Q: How does an antibody grip a surface where acidic and basic side chains sit side by side, so that a charge suited to one may repel its neighbour? The target is a succinylglutamate desuccinylase/aspartoacylase family protein from Blautia, possibly a single domain of it.

Target: MNFLSAQGIIRYQVPVLTESKVITDTELVSVRTSESGVFEPLVKAGEEVRVGQPLANIIHPYESELIETLYTPVDGRIFFIHNAPLTYANTAVIKLVR

Starting Fv, heavy chain (HC) and light chain (LC): VH: EVQLEQSGAELMKPGASVKISCKATGYTFTDYFMEWIKQRPGHSLEWIGEISTWSGKTYYNEKVKGKVTFTADASSNTAYMQLSSLTSEDSAVYYCARSLSSDGYWGQGTTLTVSS VL: DIELTQSPATLSVTPGDSVSLSCRASQSVDRVLHWYQQKSHESPRLLIKYATELNSGIPSRFSGSGSGTDFTLSINSVETEDFGVYFCQQGLNPPLTFGGGTKLDIK

Modelled complex:
């Protein structure tokens, strides 16, 4: 759990071609679950991602069946990935900087 | 439906600067990065860099440091690449492309010839 | 920088032959590896994205396989329209890079 992300400040820094910056939660694009389940990320923080790229799977905790795949809505860079394995519906599990 | 239209061929002298445009239609311009790619005759494709059309943030291949400047104008759905201090090494076809990992939309290419 | 090495450099075949083109990455690119076809005086055409996904409008005789560092583009029963140069491209880590190409020629 990231204390700063709970207050709209993400501690994660992505120094691509610039110095480190403080990024507020309002500057991020959130990717949310539509179903509850086990969160399986397919990407890592700092990676560039493209529209339509799979970002994560949500898997049934008991049957191990795929419930849904979450896809990248806009081009960007992975800023935050949820680190708890079990997630509820409508959870912001990945955030992008565009 | 998606179309990237680049500005026409350029014949330039060494030391000059040139600005190539890439006008996008048929999609939400700010949802995708714009990529720029160089191809010299008989060579492979070389990634020059990209620009976030949303933020204006630029990412350049280190090999082109100081040579290239990207800009984007969301009001006209147009991205630009400026090349400075031209040399014969800059003679190539230059492409814009919408996000290299999406559905494969490329401009038609702009031929730049730098000749003394 | 992630180097992509394509082999062979040139491949001469007769229409109807089946072929495989290789792309090897200097480090893992996971599945973020794309294949393009380029014909003379044309823009590259995206064939396969994310190693295995056929792009819209591409004939099913094209297929891709692999992950990590070793990737293959397969063409089952080559047609005359398939001759040209094929490039692989990794999209995982900037700078984004292309392979040197494989030229597919008619024998």
């Amino acid at each position: 759990m990231n204390f700063l992300s709970a207050q709209g400040i993400i501690r994660y820094q992505v120094p691509v071609l610039t110095e480190s910056k403080v990024i507020t939660d309002t500057e991020l694009v959130s990717v949310r679950t539509s179903e509850s389940g086990v969160f399986e990320p397919l990407v890592k923080a700092g990676e560039e991602v493209r529209v339509g790229q799979p970002l994560a799977n949500i898997i049934h905790p008991y049957e191990s069946e795929l419930i849904e795949t979450l896809y990248t809505p806009v081009d960007g860079r992975i800023f935050f990935i949820h680190n708890a394995p079990l997630t509820y519906a409508n959870t912001a599990v990945i955030k992008l900087v565009r | 439906e998606v179309q990237l239209e680049q500005s026409g061929a350029e014949l330039m002298k060494p030391g000059a600067s040139v600005k190539i445009s890439c006008k996008a239609t048929g999609y939400t311009f700010t949802d995708y990065f714009m990529e720029w790619i160089k191809q010299r005759p008989g060579h492979s494709l070389e990634w020059i860099g990209e620009i976030s059309t949303w933020s204006g943030k630029t990412y350049y291949n280190e090999k082109v440091k100081g040579k290239v400047t990207f800009t984007a104008d969301a009001s006209s759905n147009t991205a630009y690449m400026q090349l400075s201090s031209l040399t014969s090494e800059d003679s190539a076809v230059y492409y814009c492309a919408r996000s290299l990992s999406s559905d494969g939309y490329w401009g038609q290419g702009t031929t730049l010839t730098v000749s003394s | 920088d992630i180097e992509l090495t394509q082999s062979p450099a040139t491949l001469s075949v007769t229409p109807g032959d089946s072929v495989s083109l290789s792309c090897r990455a200097s480090q893992s690119v996971d599945r973020v590896l794309h294949w393009y076809q380029q014909k003379s005086h044309e823009s590259p055409r995206l064939l396969i994205k994310y190693a295995t996904e056929l792009n819209s409008g591409i004939p099913s005789r094209f297929s891709g396989s692999g992950s990590g560092t070793d990737f293959t583009l397969s063409i089952n029963s080559v047609e005359t329209e398939d001759f040209g140069v094929y490039f692989c491209q990794q999209g995982l880590n900037p700078p984004l890079t292309f392979g040197g190409g494989t030229k597919l020629d008619i024998k």

A: It has to place charges and hydrogen bonds precisely. Every structure and outcome here is a computed prediction, with no laboratory measurement behind it. Numbering runs sequentially along each chain, without an antibody scheme.

At the start, HC D31 forms a salt bridge with target R98, HC E35 and E50 pair with target R50, and HC F33 and S99 hydrogen-bond to target D75. The LC meets target Q53 and E48. This design is the current lead until a variant beats it.

Q: How does HC T58→I/S101→A change binding?

A: It is predicted to erode binding. Position 58, in CDR-H2, makes no lasting contact either way. S101 in CDR-H3 rests against target R50, and alanine, lacking the hydroxyl, loses that contact. This may explain the drop, though the swaps come together.

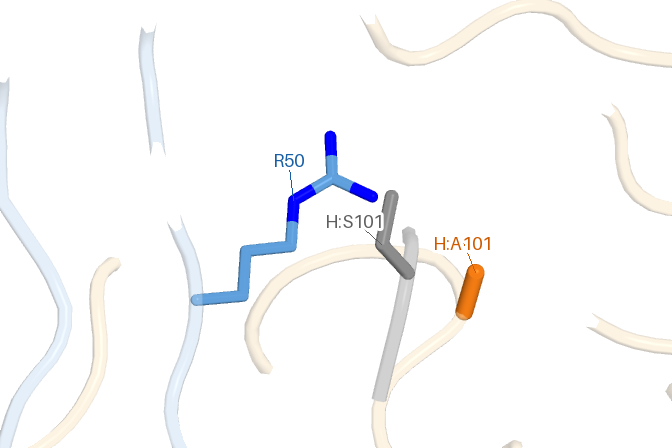
HC S101→A near target R50, with the old side chain gray, the new one orange and the target blue. These views use one predicted model apiece and draw its polar contacts as dashes; the text goes by what most predictions agree on, which may be fewer bonds.

Q: Which binds more strongly, HC S101→N/S102→N or the current lead?

A: The lead, by a wide predicted margin. S101 lies against target R50, and S102 grazes target V51. Larger amides may crowd this part of CDR-H3, but the variant has no reliable pose to show it.

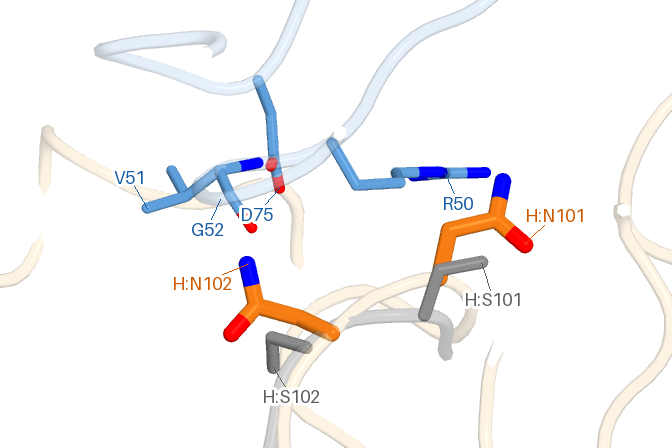
HC S101→N/S102→N overlaid on the earlier pose, near target R50, V51 and D75.

Q: What does HC D31→F/W54→E do?

A: It sharply weakens predicted binding, leaving the placement uncertain. D31 in CDR-H1 pairs with target R98, touches target V74 and shares a backbone hydrogen bond with target D75. W54 in CDR-H2 lies against that same arginine. Removing both its charge partner and its aromatic cover is plausibly costly.

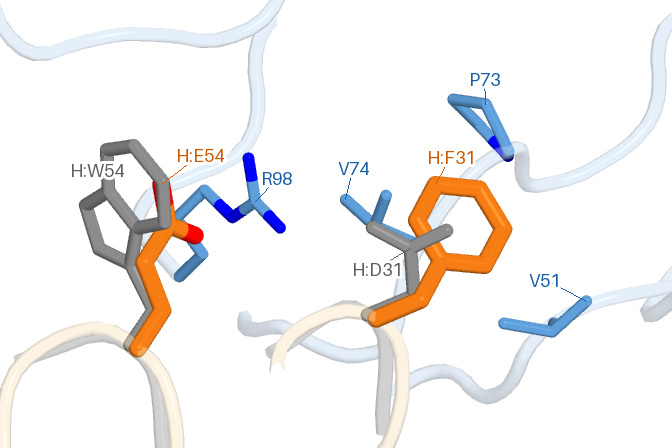
HC D31→F/W54→E overlaid on the earlier pose, near target V74 and R98.

Q: Does HC F33→H/K57→R match, exceed or fall short of the current lead?

A: It exceeds it in the prediction, and both swaps are carried forward. In CDR-H1, H33 keeps phenylalanine's backbone hydrogen bond and packing with target D75, but no longer packs against target G76. In CDR-H2, K57 had no stable contact, whereas R57 forms a salt bridge with target E27 and hydrogen-bonds to the target V22 backbone, despite lying against the positive target K21.

Nearby, HC S52 and W54 gain hydrogen bonds to the backbones of target R98 and T26, respectively, and HC S55 meets target E27. A better-seated CDR-H2 is a likely explanation, though neither swap can claim it alone.

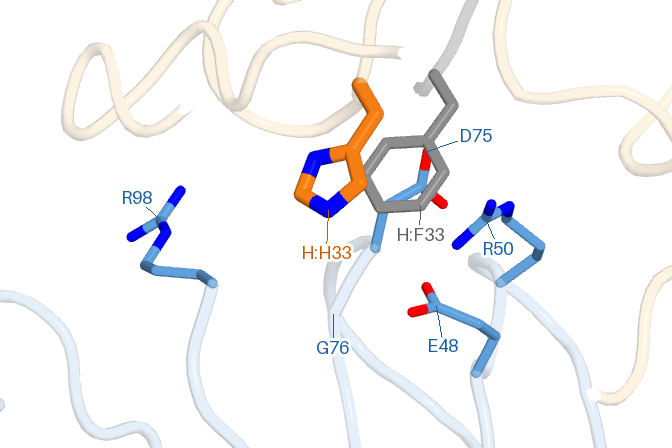
HC F33→H near target R50, D75 and G76.

Q: What is the effect of HC T30→N with LC Y50→Q?

A: Modelled binding drops steeply, and no dependable pose emerges. T30 in CDR-H1 uses its backbone to bond to target R98, while Y50 in CDR-L2 both packs against and hydrogen-bonds to target Q53. Glutamine can hydrogen-bond too, but may miss the ring's broad surface.

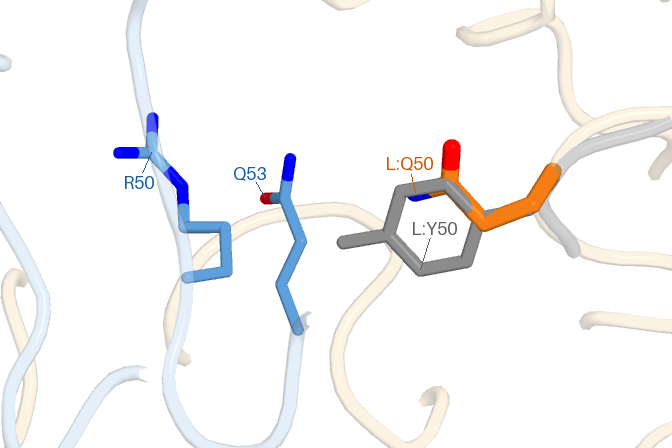
LC Y50→Q overlaid on the earlier pose, near target R50 and Q53.

Q: How does HC E35→D/Y59→H rank against the current lead?

A: Far below it in predicted binding, with an unresolved pose. E35 in CDR-H1 forms a salt bridge with target R50, and aspartate, one carbon shorter, may not reach. Y59 in CDR-H2 only brushes target T18 and R77, although its swap could also contribute.

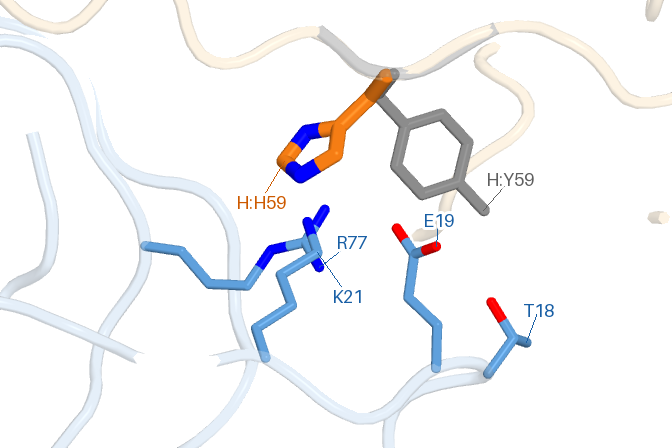
HC Y59→H overlaid on the earlier pose, near target T18 and R77.

Q: What happens with HC Y32→H and LC P94→L?

A: Predicted binding strengthens greatly, and both swaps join the current lead. In CDR-H1, Y32 contacts target V51 and D75, while the smaller H32 keeps only V51. In CDR-L3, leucine sits against target E48 just as proline did. These contacts do not explain the gain. Replacing proline frees the backbone and might let the loop settle, but that is conjecture.

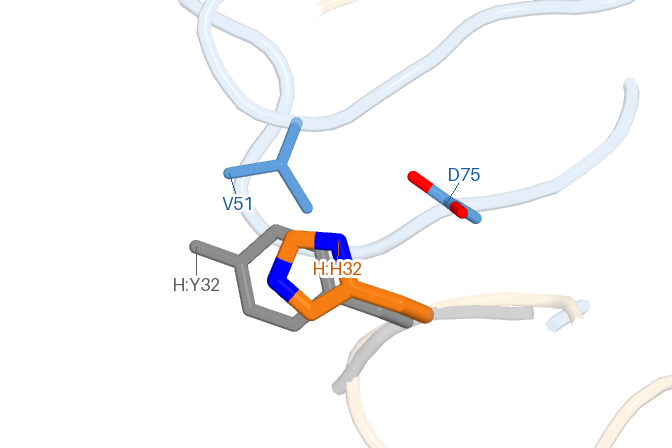
HC Y32→H near target V51 and D75.

Q: Does HC D31→I/S101→N retain the current lead's binding?

A: It is expected to fall far short, and its pose is doubtful. Isoleucine cannot replace the salt bridge from D31 to target R98. S101 now only skims target R50, so it has little contact to lose, though asparagine could fit poorly there.

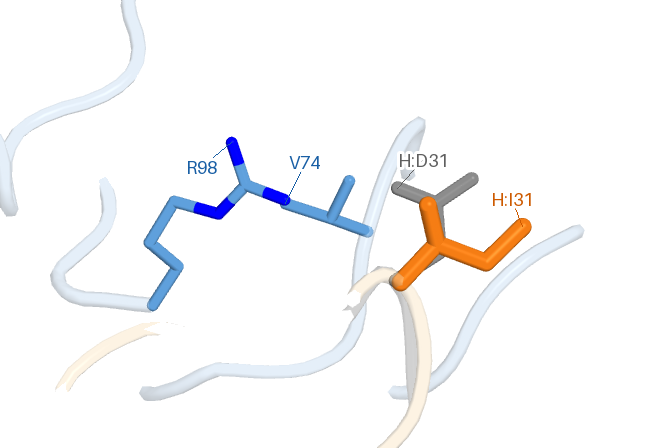
HC D31→I overlaid on the earlier pose, near target V74 and R98.

Q: How does HC W54→R with LC L92→F alter binding?

A: It erodes predicted binding severely. R54 still lies against target R98, but puts two positive charges together and loses tryptophan's hydrogen bond to the target T26 backbone. HC R57 trades its bond to the target V22 backbone for one to that of target R98. In CDR-L3, F92 keeps leucine's packing on target E47 but loses the backbone hydrogen bond with target E48. Either site could be responsible.

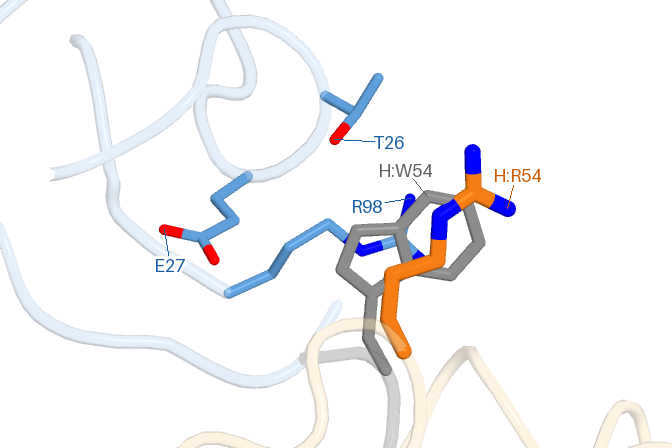
HC W54→R near target T26, E27 and R98.

Q: Which comes out ahead, HC H32→Y/S99→L or the current lead?

A: The lead is predicted to bind much more strongly. Y32 keeps target V51 and regains target D75. S99 in CDR-H3, however, links two target residues, hydrogen-bonding to D75 while packing against R50 and bonding to it through the backbone. Leucine retains only a glancing touch on R50. That loss probably matters, though undoing the earlier histidine swap may too.

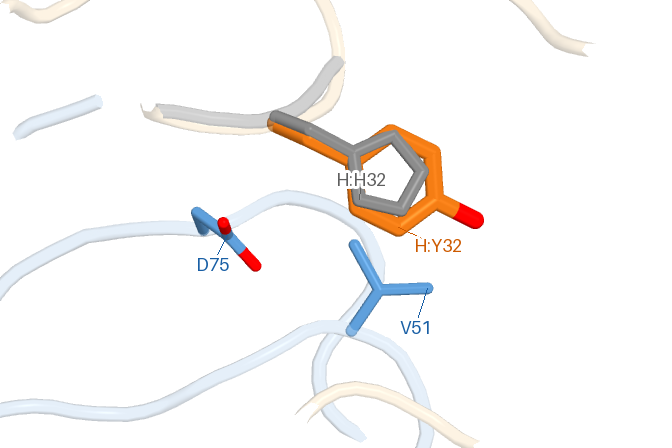
HC H32→Y near target V51 and D75.

Q: What does HC T30→N/S52→G do to binding?

A: It weakens it in the model. N30 preserves the backbone hydrogen bond to target R98, as a main-chain contact often allows. G52 has no hydroxyl and loses serine's bond to the target R98 backbone, making it the likelier cause.

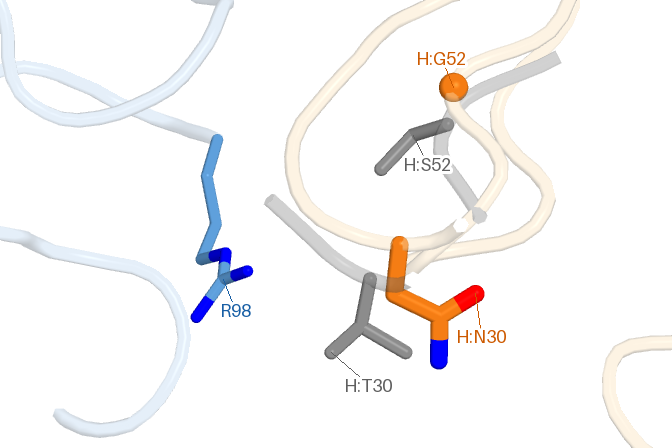
HC T30→N/S52→G near target R98.

Q: Where does HC D31→Y/R57→W stand relative to the current lead?

A: It falls well short in predicted binding and docks differently. Y31 gives up target V74, D75 and R98, instead lying against target P54 and hydrogen-bonding to target Y71. W57 leaves target V22 and E27 for target E47. Both salt bridges disappear, which suggests that these charges help set the antibody's orientation.

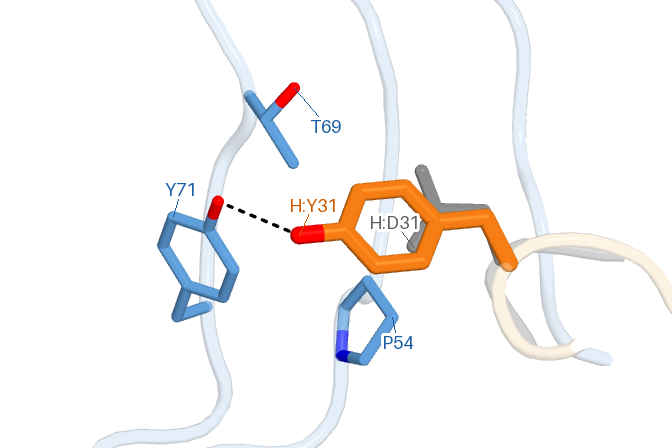
HC D31→Y near target P54 and Y71, with the old binder overlaid on the new pose.

Q: How does LC Y50→K/N93→S affect binding?

A: The prediction is a large loss, with no trustworthy pose. Lysine removes the ring that lies against and bonds to target Q53, and may bring positive charge near target R50. N93 in CDR-L3 has only faint contact with target G46, E47 and E48, so the tyrosine looks the greater loss.

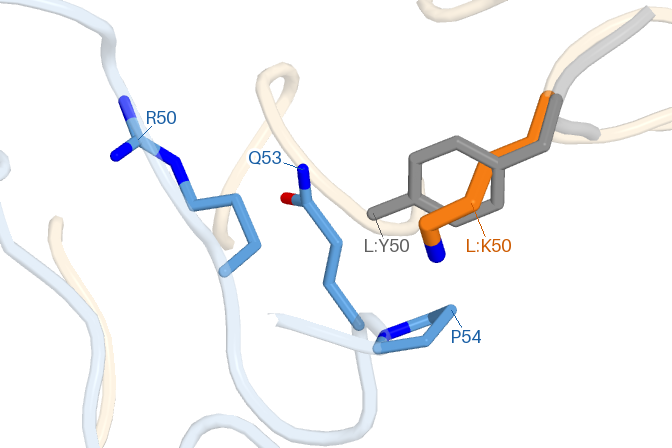
LC Y50→K overlaid on the earlier pose, near target R50 and Q53.

Q: Is HC H33→Q with LC Y50→I stronger or weaker than the current lead?

A: Much weaker by prediction, and the new contacts are too uncertain to read. Glutamine could keep the backbone bond from H33 to target D75, but lacks a flat ring to rest against it. Isoleucine offers target Q53 neither tyrosine's ring nor its hydroxyl.

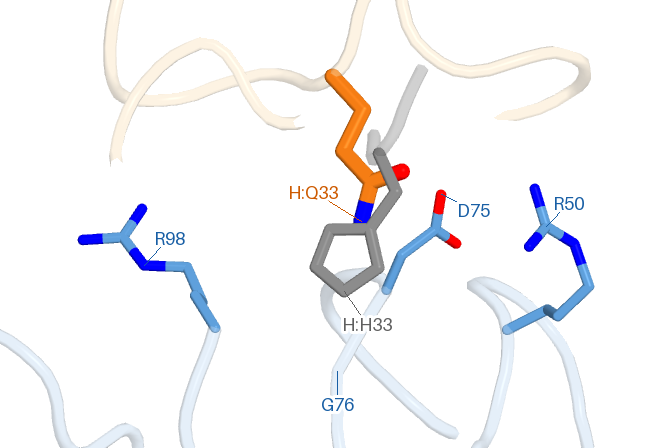
HC H33→Q near target D75 and G76.

Q: What comes of LC L92→F/L94→Y?

A: Computed binding weakens greatly. Y94 keeps the packing against target E48 and adds a hydrogen bond to it. But F92 loses both leucine's contact with target E47 and its backbone bond with E48, and HC S99 stops packing against target R50. Two aromatic rings may be too bulky for this stretch of CDR-L3.

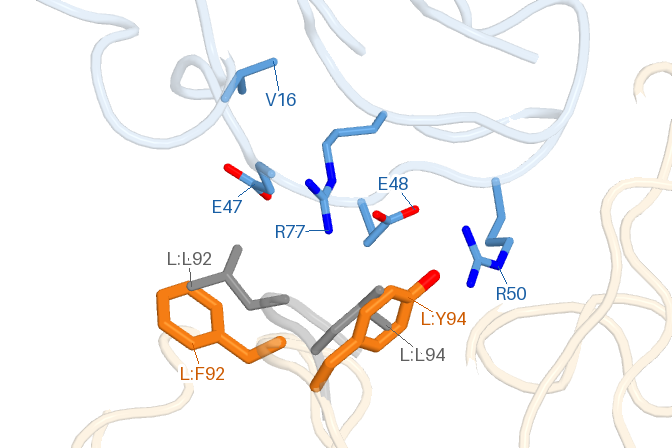
LC L92→F/L94→Y near target E47, E48 and R50.

Q: Does HC R57→K with LC L92→F hold, gain or lose ground?

A: It loses ground in predicted binding. K57 keeps the bond to the target V22 backbone and the salt bridge with target E27, and also packs against E27, so lysine can make these contacts. F92 touches target E47 but again loses the backbone bond with target E48. That recurring loss points toward phenylalanine, without isolating it.

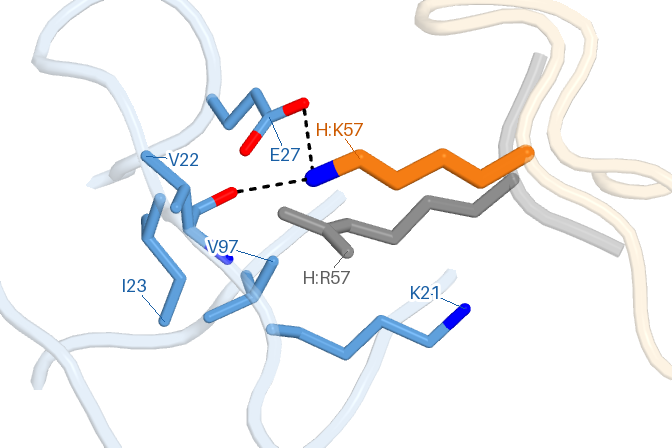
HC R57→K near target K21, V22 and E27.

Q: How does HC H32→Y/H33→L change things?

A: Predicted binding erodes sharply, and the pose cannot be pinned down. In the lead, H32 contacts target V51 and H33 contacts target D75. Tyrosine gives a defined pose in earlier designs, so branched, nonpolar leucine beside that aspartate is suspect, though the combination may be to blame.

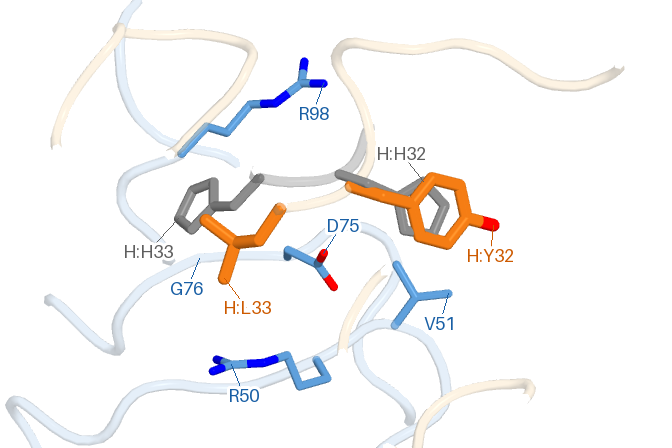
HC H32→Y/H33→L near target V51, D75 and G76.

Q: Which is favored, HC H33→E/S101→Q or the current lead?

A: The lead is expected to bind far more strongly, and the variant finds no convincing pose. Glutamate would put negative charge where H33 lies against target D75, inviting repulsion. Glutamine adds bulk where S101 just grazes target R50.

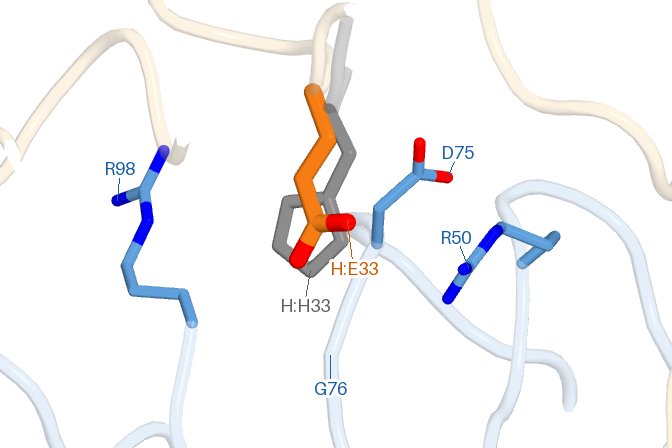
HC H33→E overlaid on the earlier pose, near target R50 and D75.

Q: Which design is best overall?

A: The one carrying HC Y32→H/F33→H/K57→R and LC P94→L. Its predicted binding is far better than the start's, and its modelled interface is confident.

Final Fv: VH: EVQLEQSGAELMKPGASVKISCKATGYTFTDHHMEWIKQRPGHSLEWIGEISTWSGRTYYNEKVKGKVTFTADASSNTAYMQLSSLTSEDSAVYYCARSLSSDGYWGQGTTLTVSS VL: DIELTQSPATLSVTPGDSVSLSCRASQSVDRVLHWYQQKSHESPRLLIKYATELNSGIPSRFSGSGSGTDFTLSINSVETEDFGVYFCQQGLNLPLTFGGGTKLDIK

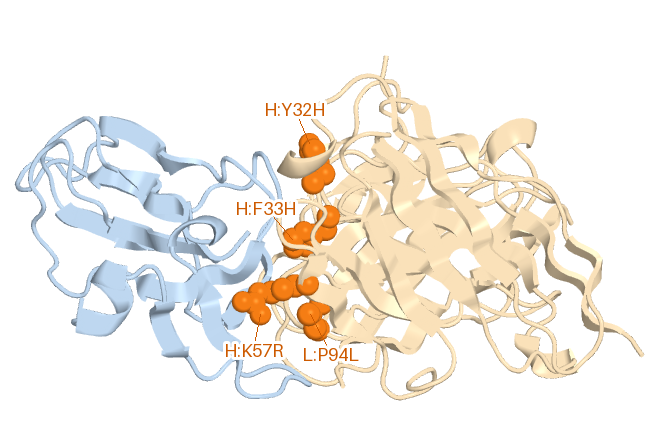
The whole final complex, with the target pale blue, the binder pale orange and the changed side chains as orange spheres.

Q: What does this target want from a binder?

A: The predictions favor matched charges supported by hydrogen bonds, though paired swaps leave individual contributions uncertain. Target R98 is best met by acidic HC D31, the ring of HC W54 and the hydroxyl of HC S52. Target R50 takes the long acids HC E35 and E50, with small, polar HC S99 linking it to target D75. Target E27 and the V22 backbone suit a long positive side chain at HC 57, arginine in the best design.

The favored packing uses compact histidine rings at HC 32 and 33 against target V51 and D75, LC Y50 against target Q53, and leucines at LC 92 and 94 along target E47 and E48.

The predictions disfavor variants that remove the acid at HC 31, shorten HC E35, put a charge at HC 54, drop the ring at HC 33 or LC 50, enlarge the CDR-H3 serines, or place phenylalanine at LC 92.